# Binder design against Mytilus dehydrogenase/reductase SDR family member 11

Target sequence: MKFFEVNVMALCLCTRESVKMMRANGVDDGHIININSLSGHRCGKAHFYSATKHAVTALTEGIRWELREINSHIKITSISPGLVKTNFAYTAVGEAAAEECYSTRQSLDPQDIANAIETVLSYPSHVQVSEMMIRPTEQVV

Starting minibinder: MKLRLFFSPPDSSAARVVALVVRDGGRPRIVVLVFDDDVDDLAVSVRDSLKSENPDVEVEELRASR

Here is the predicted structure of the unmutated complex.
Amino acid sequence: MKFFEVNVMALCLCTRESVKMMRANGVDDGHIININSLSGHRCGKAHFYSATKHAVTALTEGIRWELREINSHIKITSISPGLVKTNFAYTAVGEAAAEECYSTRQSLDPQDIANAIETVLSYPSHVQVSEMMIRPTEQVV
Amino acid sequence: MKLRLFFSPPDSSAARVVALVVRDGGRPRIVVLVFDDDVDDLAVSVRDSLKSENPDVEVEELRASR
Repeated sequence: MKFFEVNVMALCLCTRESVKMMRANGVDDGHIININSLSGHRCGKAHFYSATKHAVTALTEGIRWELREINSHIKITSISPGLVKTNFAYTAVGEAAAEECYSTRQSLDPQDIANAIETVLSYPSHVQVSEMMIRPTEQVV
Repeated sequence: MKLRLFFSPPDSSAARVVALVVRDGGRPRIVVLVFDDDVDDLAVSVRDSLKSENPDVEVEELRASR
């Protein structure tokens, strides 16, 4: 599937190049954070999107193993948010539909993602947060 | 230290990368955030939130390009 290959390959390339650049600059305690989705942990109606996000989950874990095997101290984390209010919804479904969607359900703001990132980074060097799932409290799925 | 991340992944449907230099007591830590391309403005909004809350963070955003 062209969509799956492009998105998954791009993630792998970005991660590999980030590791190379960190180590080339003498950084072996950096942190890679993949912004994933709840769809990486459950399959929803958008099954190709869910498959792509499940690949992110699997690759995050596999790259974590690889980093330990090469004795790197670089950490890697998957952050899997639920519904987030973004302009993407307005672009994808139009203003009226997006306004109705966000007005009828609680959503995360990008600040909530930023706070999750800060929380992940707050742990000391010997602790790796591997996965963090966050959703609006009232989001059932 | 200032880190520049340069790479040439495939097209605009690729992941977006935001590289951060976080200074903890003067020592830089490199944090790389990887976003899917399906949420174009999320990376920008998260970047801006992090910059607002952390004035000593240097941010470089890299997009997949040809």

All structures and binding outcomes described here came from computational prediction, and none was measured.

## The binder's helix and second strand

Phe7Tyr with Ser45Met left predicted affinity about the same. In the binder's helix, Met45 kept serine's contact with target Pro110 and also reached Thr86 and Asn87, while loop position 7 stayed off the interface. The starting design remained the parent.

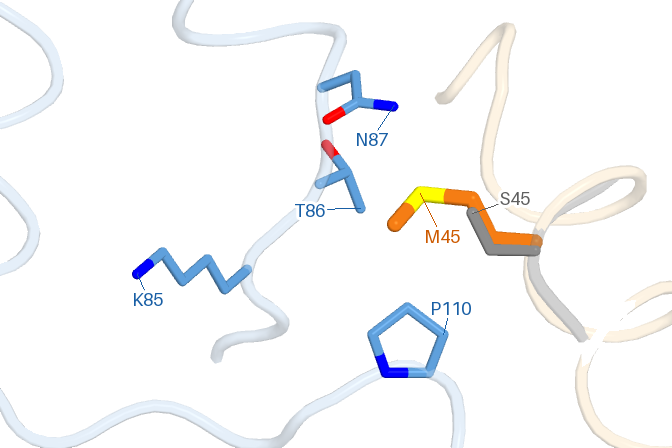
Ser45Met beside target Thr86, Asn87 and Pro110, with the old side chain gray, the new one orange and target residues blue. Throughout, dashed lines are the polar contacts of just the one model drawn; the text follows the consensus of the predictions, so the two can differ.

Phe35Ile with Val46Thr was predicted to diminish binding. Phe35, in the second strand, had rested against target Ile35, and helical Val46 against target Pro110, Ile113 and Ala114. The variant could not be placed reliably, so a smaller strand residue and a hydroxyl in a nonpolar patch were both possible causes.

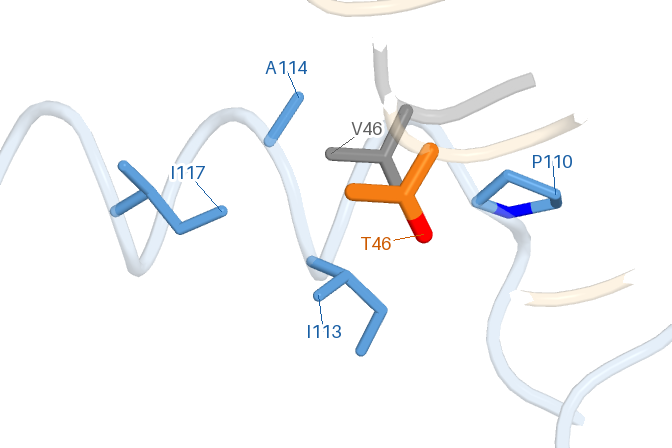
Val46Thr beside target Pro110, Ile113, Ala114 and Ile117.

Ser45Glu, Ser49Leu and Glu53Arg, all in the helix, gave higher predicted affinity and were carried forward. Glu45 hydrogen-bonded to the backbone of target Asn87. Leu49 traded serine's hydrogen bond to target Gln111 for packing across Pro110, Gln111 and Ala114. Arg53 replaced an acid near target Glu118 with a salt bridge to it, and hydrogen-bonded to Asn115. That charge match plausibly helped, though no substitution was isolated.

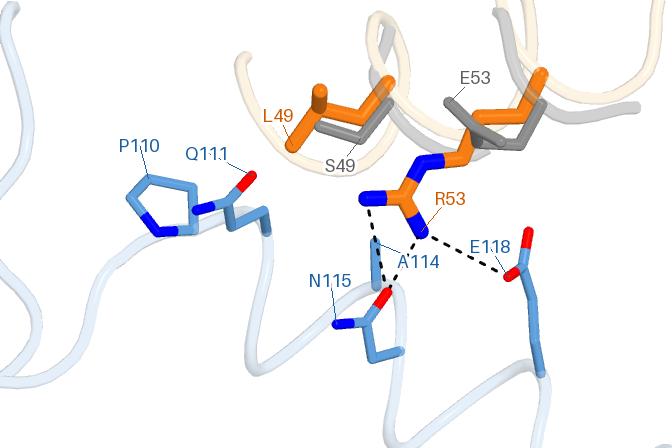
Ser49Leu and Glu53Arg with target Pro110, Gln111, Ala114, Asn115 and Glu118.

Val32Ile with Arg66Trp made little difference to the score. The binder's Ile32 preserved the strand's backbone hydrogen bonds and its contacts with target Ser18 and Met22, adding target Ile32. Terminal Trp66 reached target Leu13, but the extra contacts brought no evident benefit and the parent stayed.

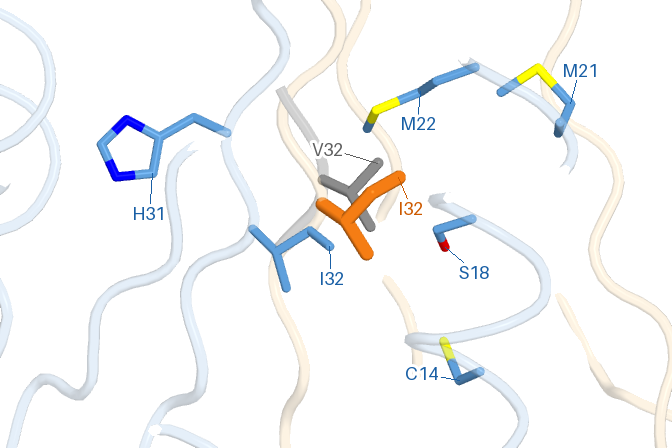
Val32Ile beside target Ser18, Met22, His31 and Ile32.

## Loops and neighboring contacts

With Arg4Lys and Asp38Asn, predicted affinity hardly moved, and neither was kept. Lys4 only grazed target Met21. In the loop after the second strand, Asn38 still touched target Tyr49 but lost aspartate's hydrogen bond to it and its salt bridge with Lys53, suggesting these were dispensable in this pose.

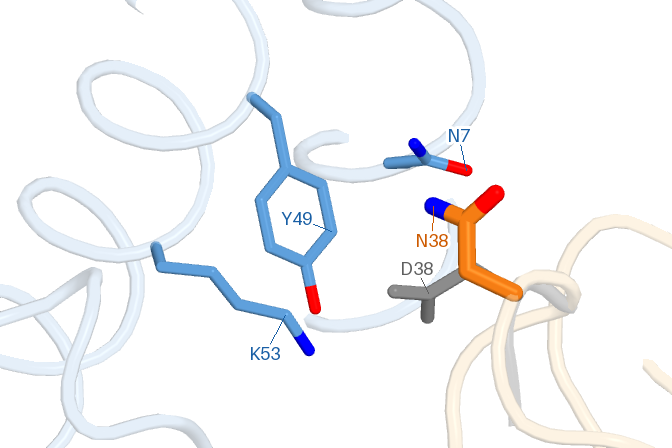
Asp38Asn near target Asn7, Tyr49 and Lys53.

Leu5Met with Leu49Val scored level with the parent, which was retained. Loop residue Met5 extended from target Met21 to Asn25. The shorter Val49 held target Gln111 and Ala114 but gave up Pro110, which the binder's Val46 picked up, perhaps compensating.

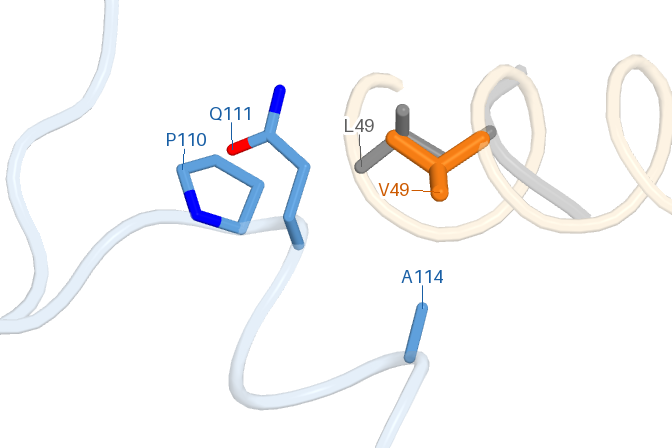
Leu49Val against target Pro110, Gln111 and Ala114.

## The strand pairing

Ala14Asn with Val34Leu was predicted to boost binding and became the parent. Loop residue Asn14 lost alanine's contact with target Val6 and only brushed Asn7. Leu34 lay against target Ile35, whereas valine had contacted target Leu11 and hydrogen-bonded to the backbone of Ile33 and Ile35. The binder's Leu33 took over those bonds, so the strand had slipped by one residue. The new register may explain the gain better than either side chain does.

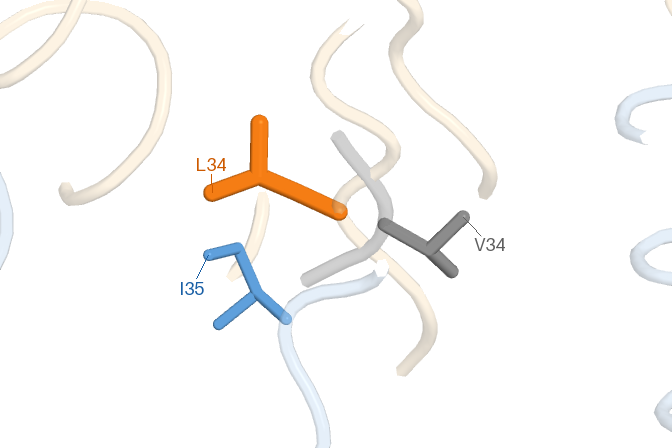
Val34Leu beside target Ile35, with the old binder laid onto the new pose.

Arg4Tyr with Leu33Gly lowered predicted affinity and was dropped. Position 4 made no lasting contact either way. Gly33 kept the backbone pairing but lost leucine's packing against target Cys14, Thr15 and Asn34, and the pose moved. Glycine probably left a cavity and loosened the strand.

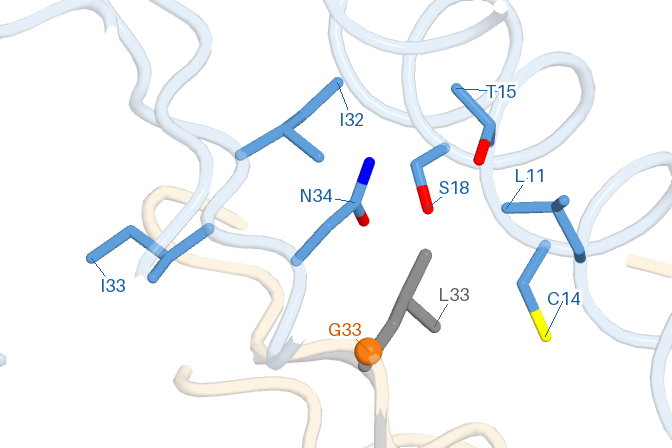
Leu33Gly among target Cys14, Thr15, Ile33 and Asn34.

Leu5Phe, Arg16Met and Val32Ala were together inferior by the score. Neither Phe5 nor the first strand's Met16 engaged the target. Ala32 lost valine's contacts with target Ile35 and Ile117 and paired with the backbone of His31 and Ile33, as in the starting register. Losing that nonpolar anchor may have let the strand slide back.

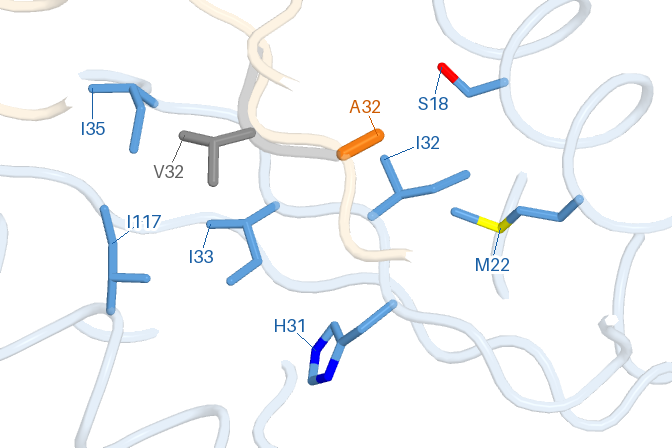
Val32Ala near target His31, Ile33, Ile35 and Ile117.

Predicted affinity fell sharply with Val32Leu, Leu33Phe and Asp36Val, all in the second strand. Leu32 exchanged target Ile35 for Ile33, Phe33 added target Leu11 and Ile32, and Val36 lost aspartate's hydrogen bond to target Asn7. Crowding or the missing polar contact could have been responsible, but the contacts did not clearly explain so large a drop.

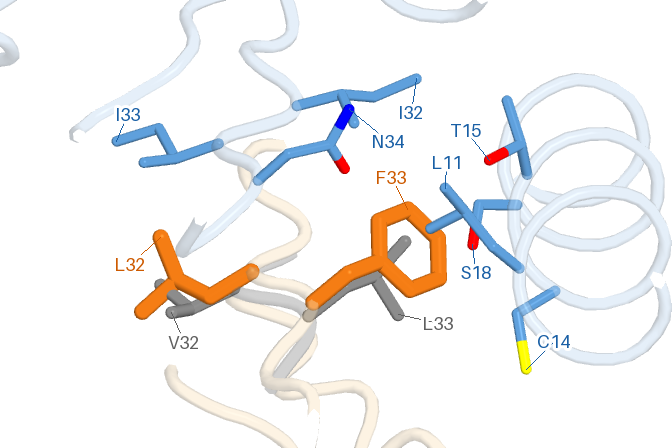
Leu33Phe and Val32Leu with target Leu11, Cys14, Thr15, Ile32 and Ile33.

Arg16His with Arg29Glu was predicted to weaken binding, so the parent stood. Position 16 remained away from the target. Early in the second strand, Arg29 had formed a salt bridge with target Asp29 and paired with the backbone of His31. Glu29 lost both as the pose shifted, consistent with repulsion between two acids.

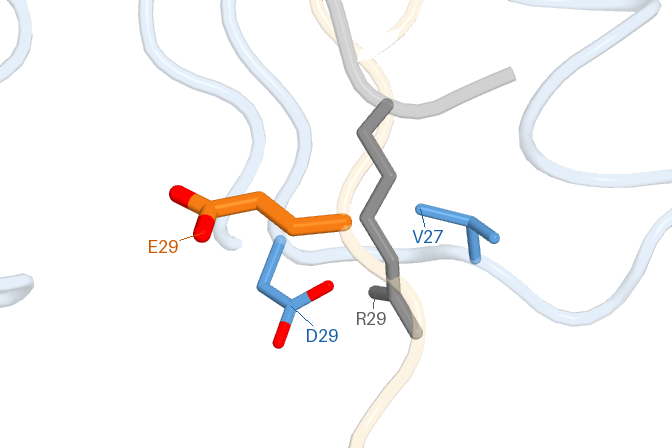
Arg29Glu near target Val27 and Asp29.

## The helix ends and strand flanks

Glu45Leu with Pro55Phe was superior by the score, and both entered the parent. Leu45 touched target Pro110 just as glutamate had. In the loop after the helix, Phe55 reached target Glu118 and Leu121, where proline had made no lasting contact. The pose also adjusted, bringing the binder's Leu62 onto target Cys14. The ring's new packing seemed the likelier contributor.

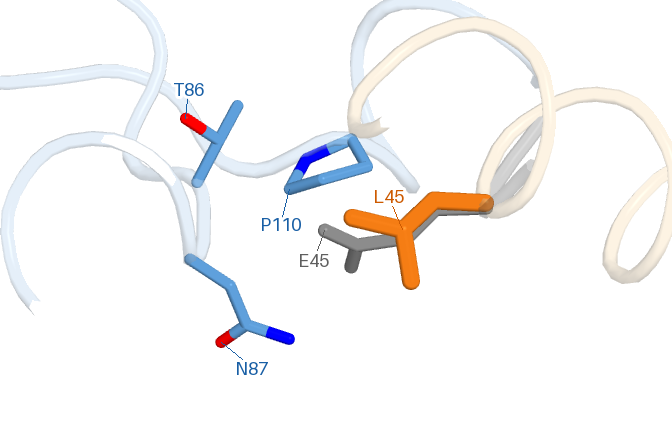
Glu45Leu beside target Thr86, Asn87 and Pro110.

Pro28Ile, Arg53Gly and Ala64Leu were predicted to diminish binding greatly. On the strand, Ile28 kept target Met21 but swapped Asn25 for Met22, while Leu64, near the C-terminus, settled against target Ala10 and Leu13. Gly53 lost all of arginine's contacts with target Ala114, Asn115 and Glu118, and may have destabilized the helix. The pose moved, and the binder's Asp36 lost its salt bridge to target Lys53.

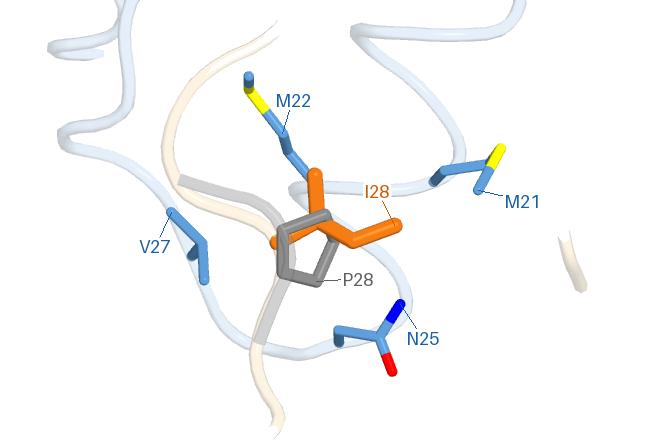
Pro28Ile among target Met21, Met22, Asn25 and Val27.

Ile30Val with Leu45Glu left predicted affinity essentially unchanged, and the parent was kept. Strand residue Val30 still met target Leu121, and Glu45 still met target Pro110. That position 45 could revert without apparent cost supported Phe55 as the source of the earlier gain.

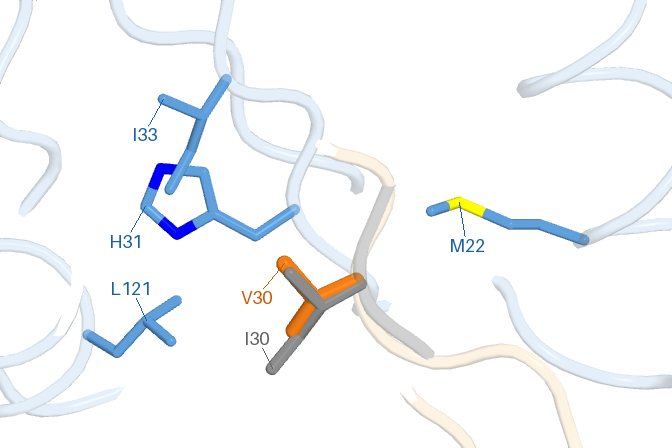
Ile30Val near target Met22, His31, Ile33 and Leu121.

## Charged sites and the strand center

Arg29Glu with Asp38Asn was far inferior by the score. Glu29 retained its backbone pairing but put a negative charge beside target Asp29 in place of the salt bridge. Asn38 lost aspartate's hydrogen bond to target Thr86 and its contact with Phe88. Asp38Asn had been tolerated earlier, but with different partners, so both substitutions may have cost something here.

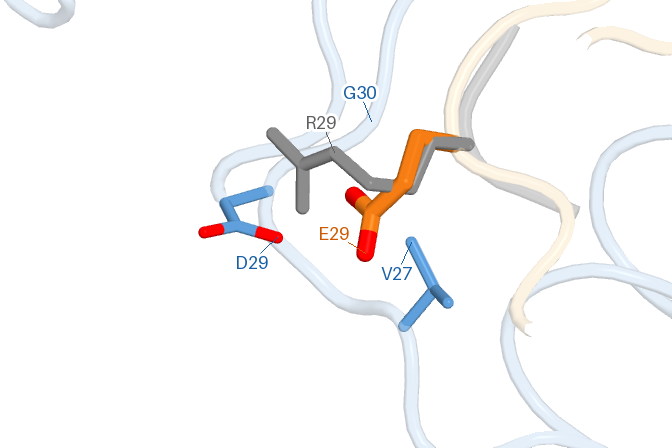
Arg29Glu beside target Val27, Asp29 and Gly30.

Val32Glu with Asp36Phe gave much lower predicted affinity, and no dependable binding arrangement emerged. Val32 had sat among target Ile33, Ile35 and Ile117, an unfavorable setting for a charge. Asp36 had hydrogen-bonded to target Tyr49 and formed a salt bridge with Lys53, neither of which phenylalanine's ring can do. Either mismatch might have disrupted the interface.

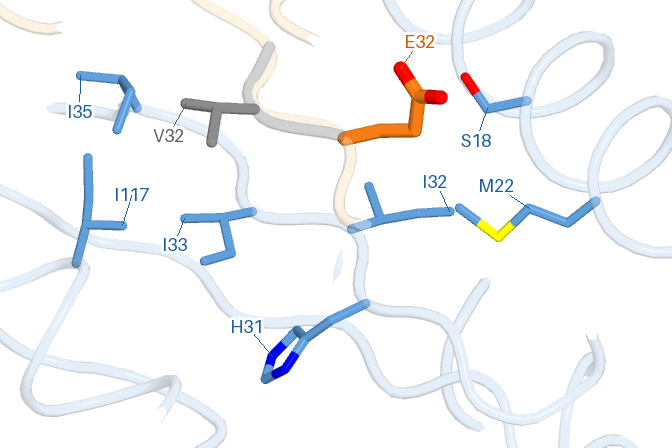
Val32Glu with target Ile33, Ile35 and Ile117.

Phe6Ile with Arg53Met was predicted to reduce binding and was not kept. Loop position 6 stayed clear of the target. Met53 lay against target Ala114 and Glu118 but lost the salt bridge and the hydrogen bond to Asn115, suggesting that arginine's charged tip mattered beyond its length.

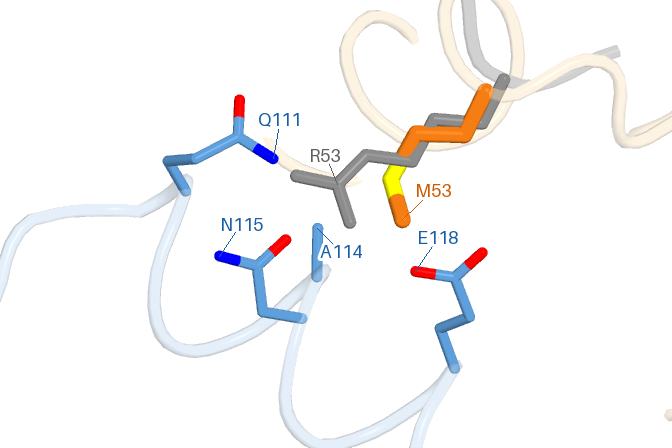
Arg53Met near target Gln111, Ala114, Asn115 and Glu118.

## What the target favors

The best design was the Glu45Leu and Pro55Phe variant, which also carried Ala14Asn, Val34Leu, Ser49Leu and Glu53Arg. Its modelled interface was confident, and its predicted affinity was far higher than the starting design's.

Final sequence: MKLRLFFSPPDSSNARVVALVVRDGGRPRIVVLLFDDDVDDLAVLVRDLLKSRNFDVEVEELRASR

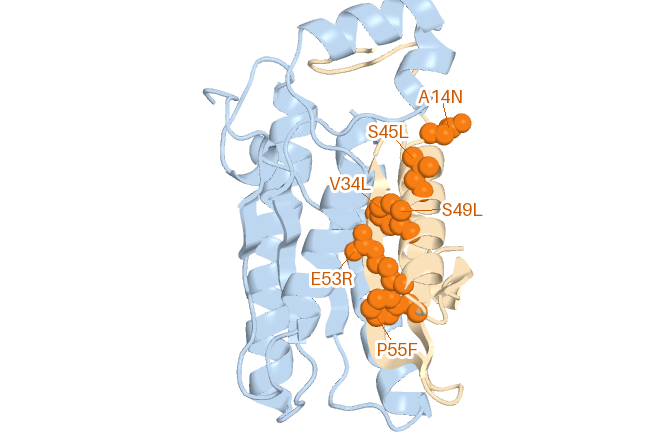
The final complex, with the target pale blue, the binder pale orange and side chains that differ from the start as orange spheres.

The predictions favored a binder strand paired with the backbone of target His31, Ile33 and Ile35, in the register that arrived with Asn14 and Leu34. They favored valine at binder position 32, facing the target's isoleucines, and leucine at 33, against target Leu11, Cys14 and Thr15. Phe35 was present in every improved design, finally lying between target Leu11, Thr52 and Val56. Matched polar groups flanked this core: binder Arg29 with target Asp29, binder Asp36 with target Tyr49 and Lys53, and binder Asp38 with target Thr86.

Along the helix, the predictions favored nonpolar residues at binder positions 46 and 49 against the target's Pro110 to Ala114 stretch, followed by Arg53 opposite target Glu118 and Phe55 over target Leu121. Position 45 accepted varied side chains, and positions 30 and 49 tolerated valine.

They disfavored variants with an acid at binder position 29, alanine or glutamate at 32, glycine at 33, nonpolar residues at 36, or an uncharged residue replacing Arg53. Enlarging 32 and 33 together also fared poorly. Because substitutions always came in groups, these single-position preferences remained inferences.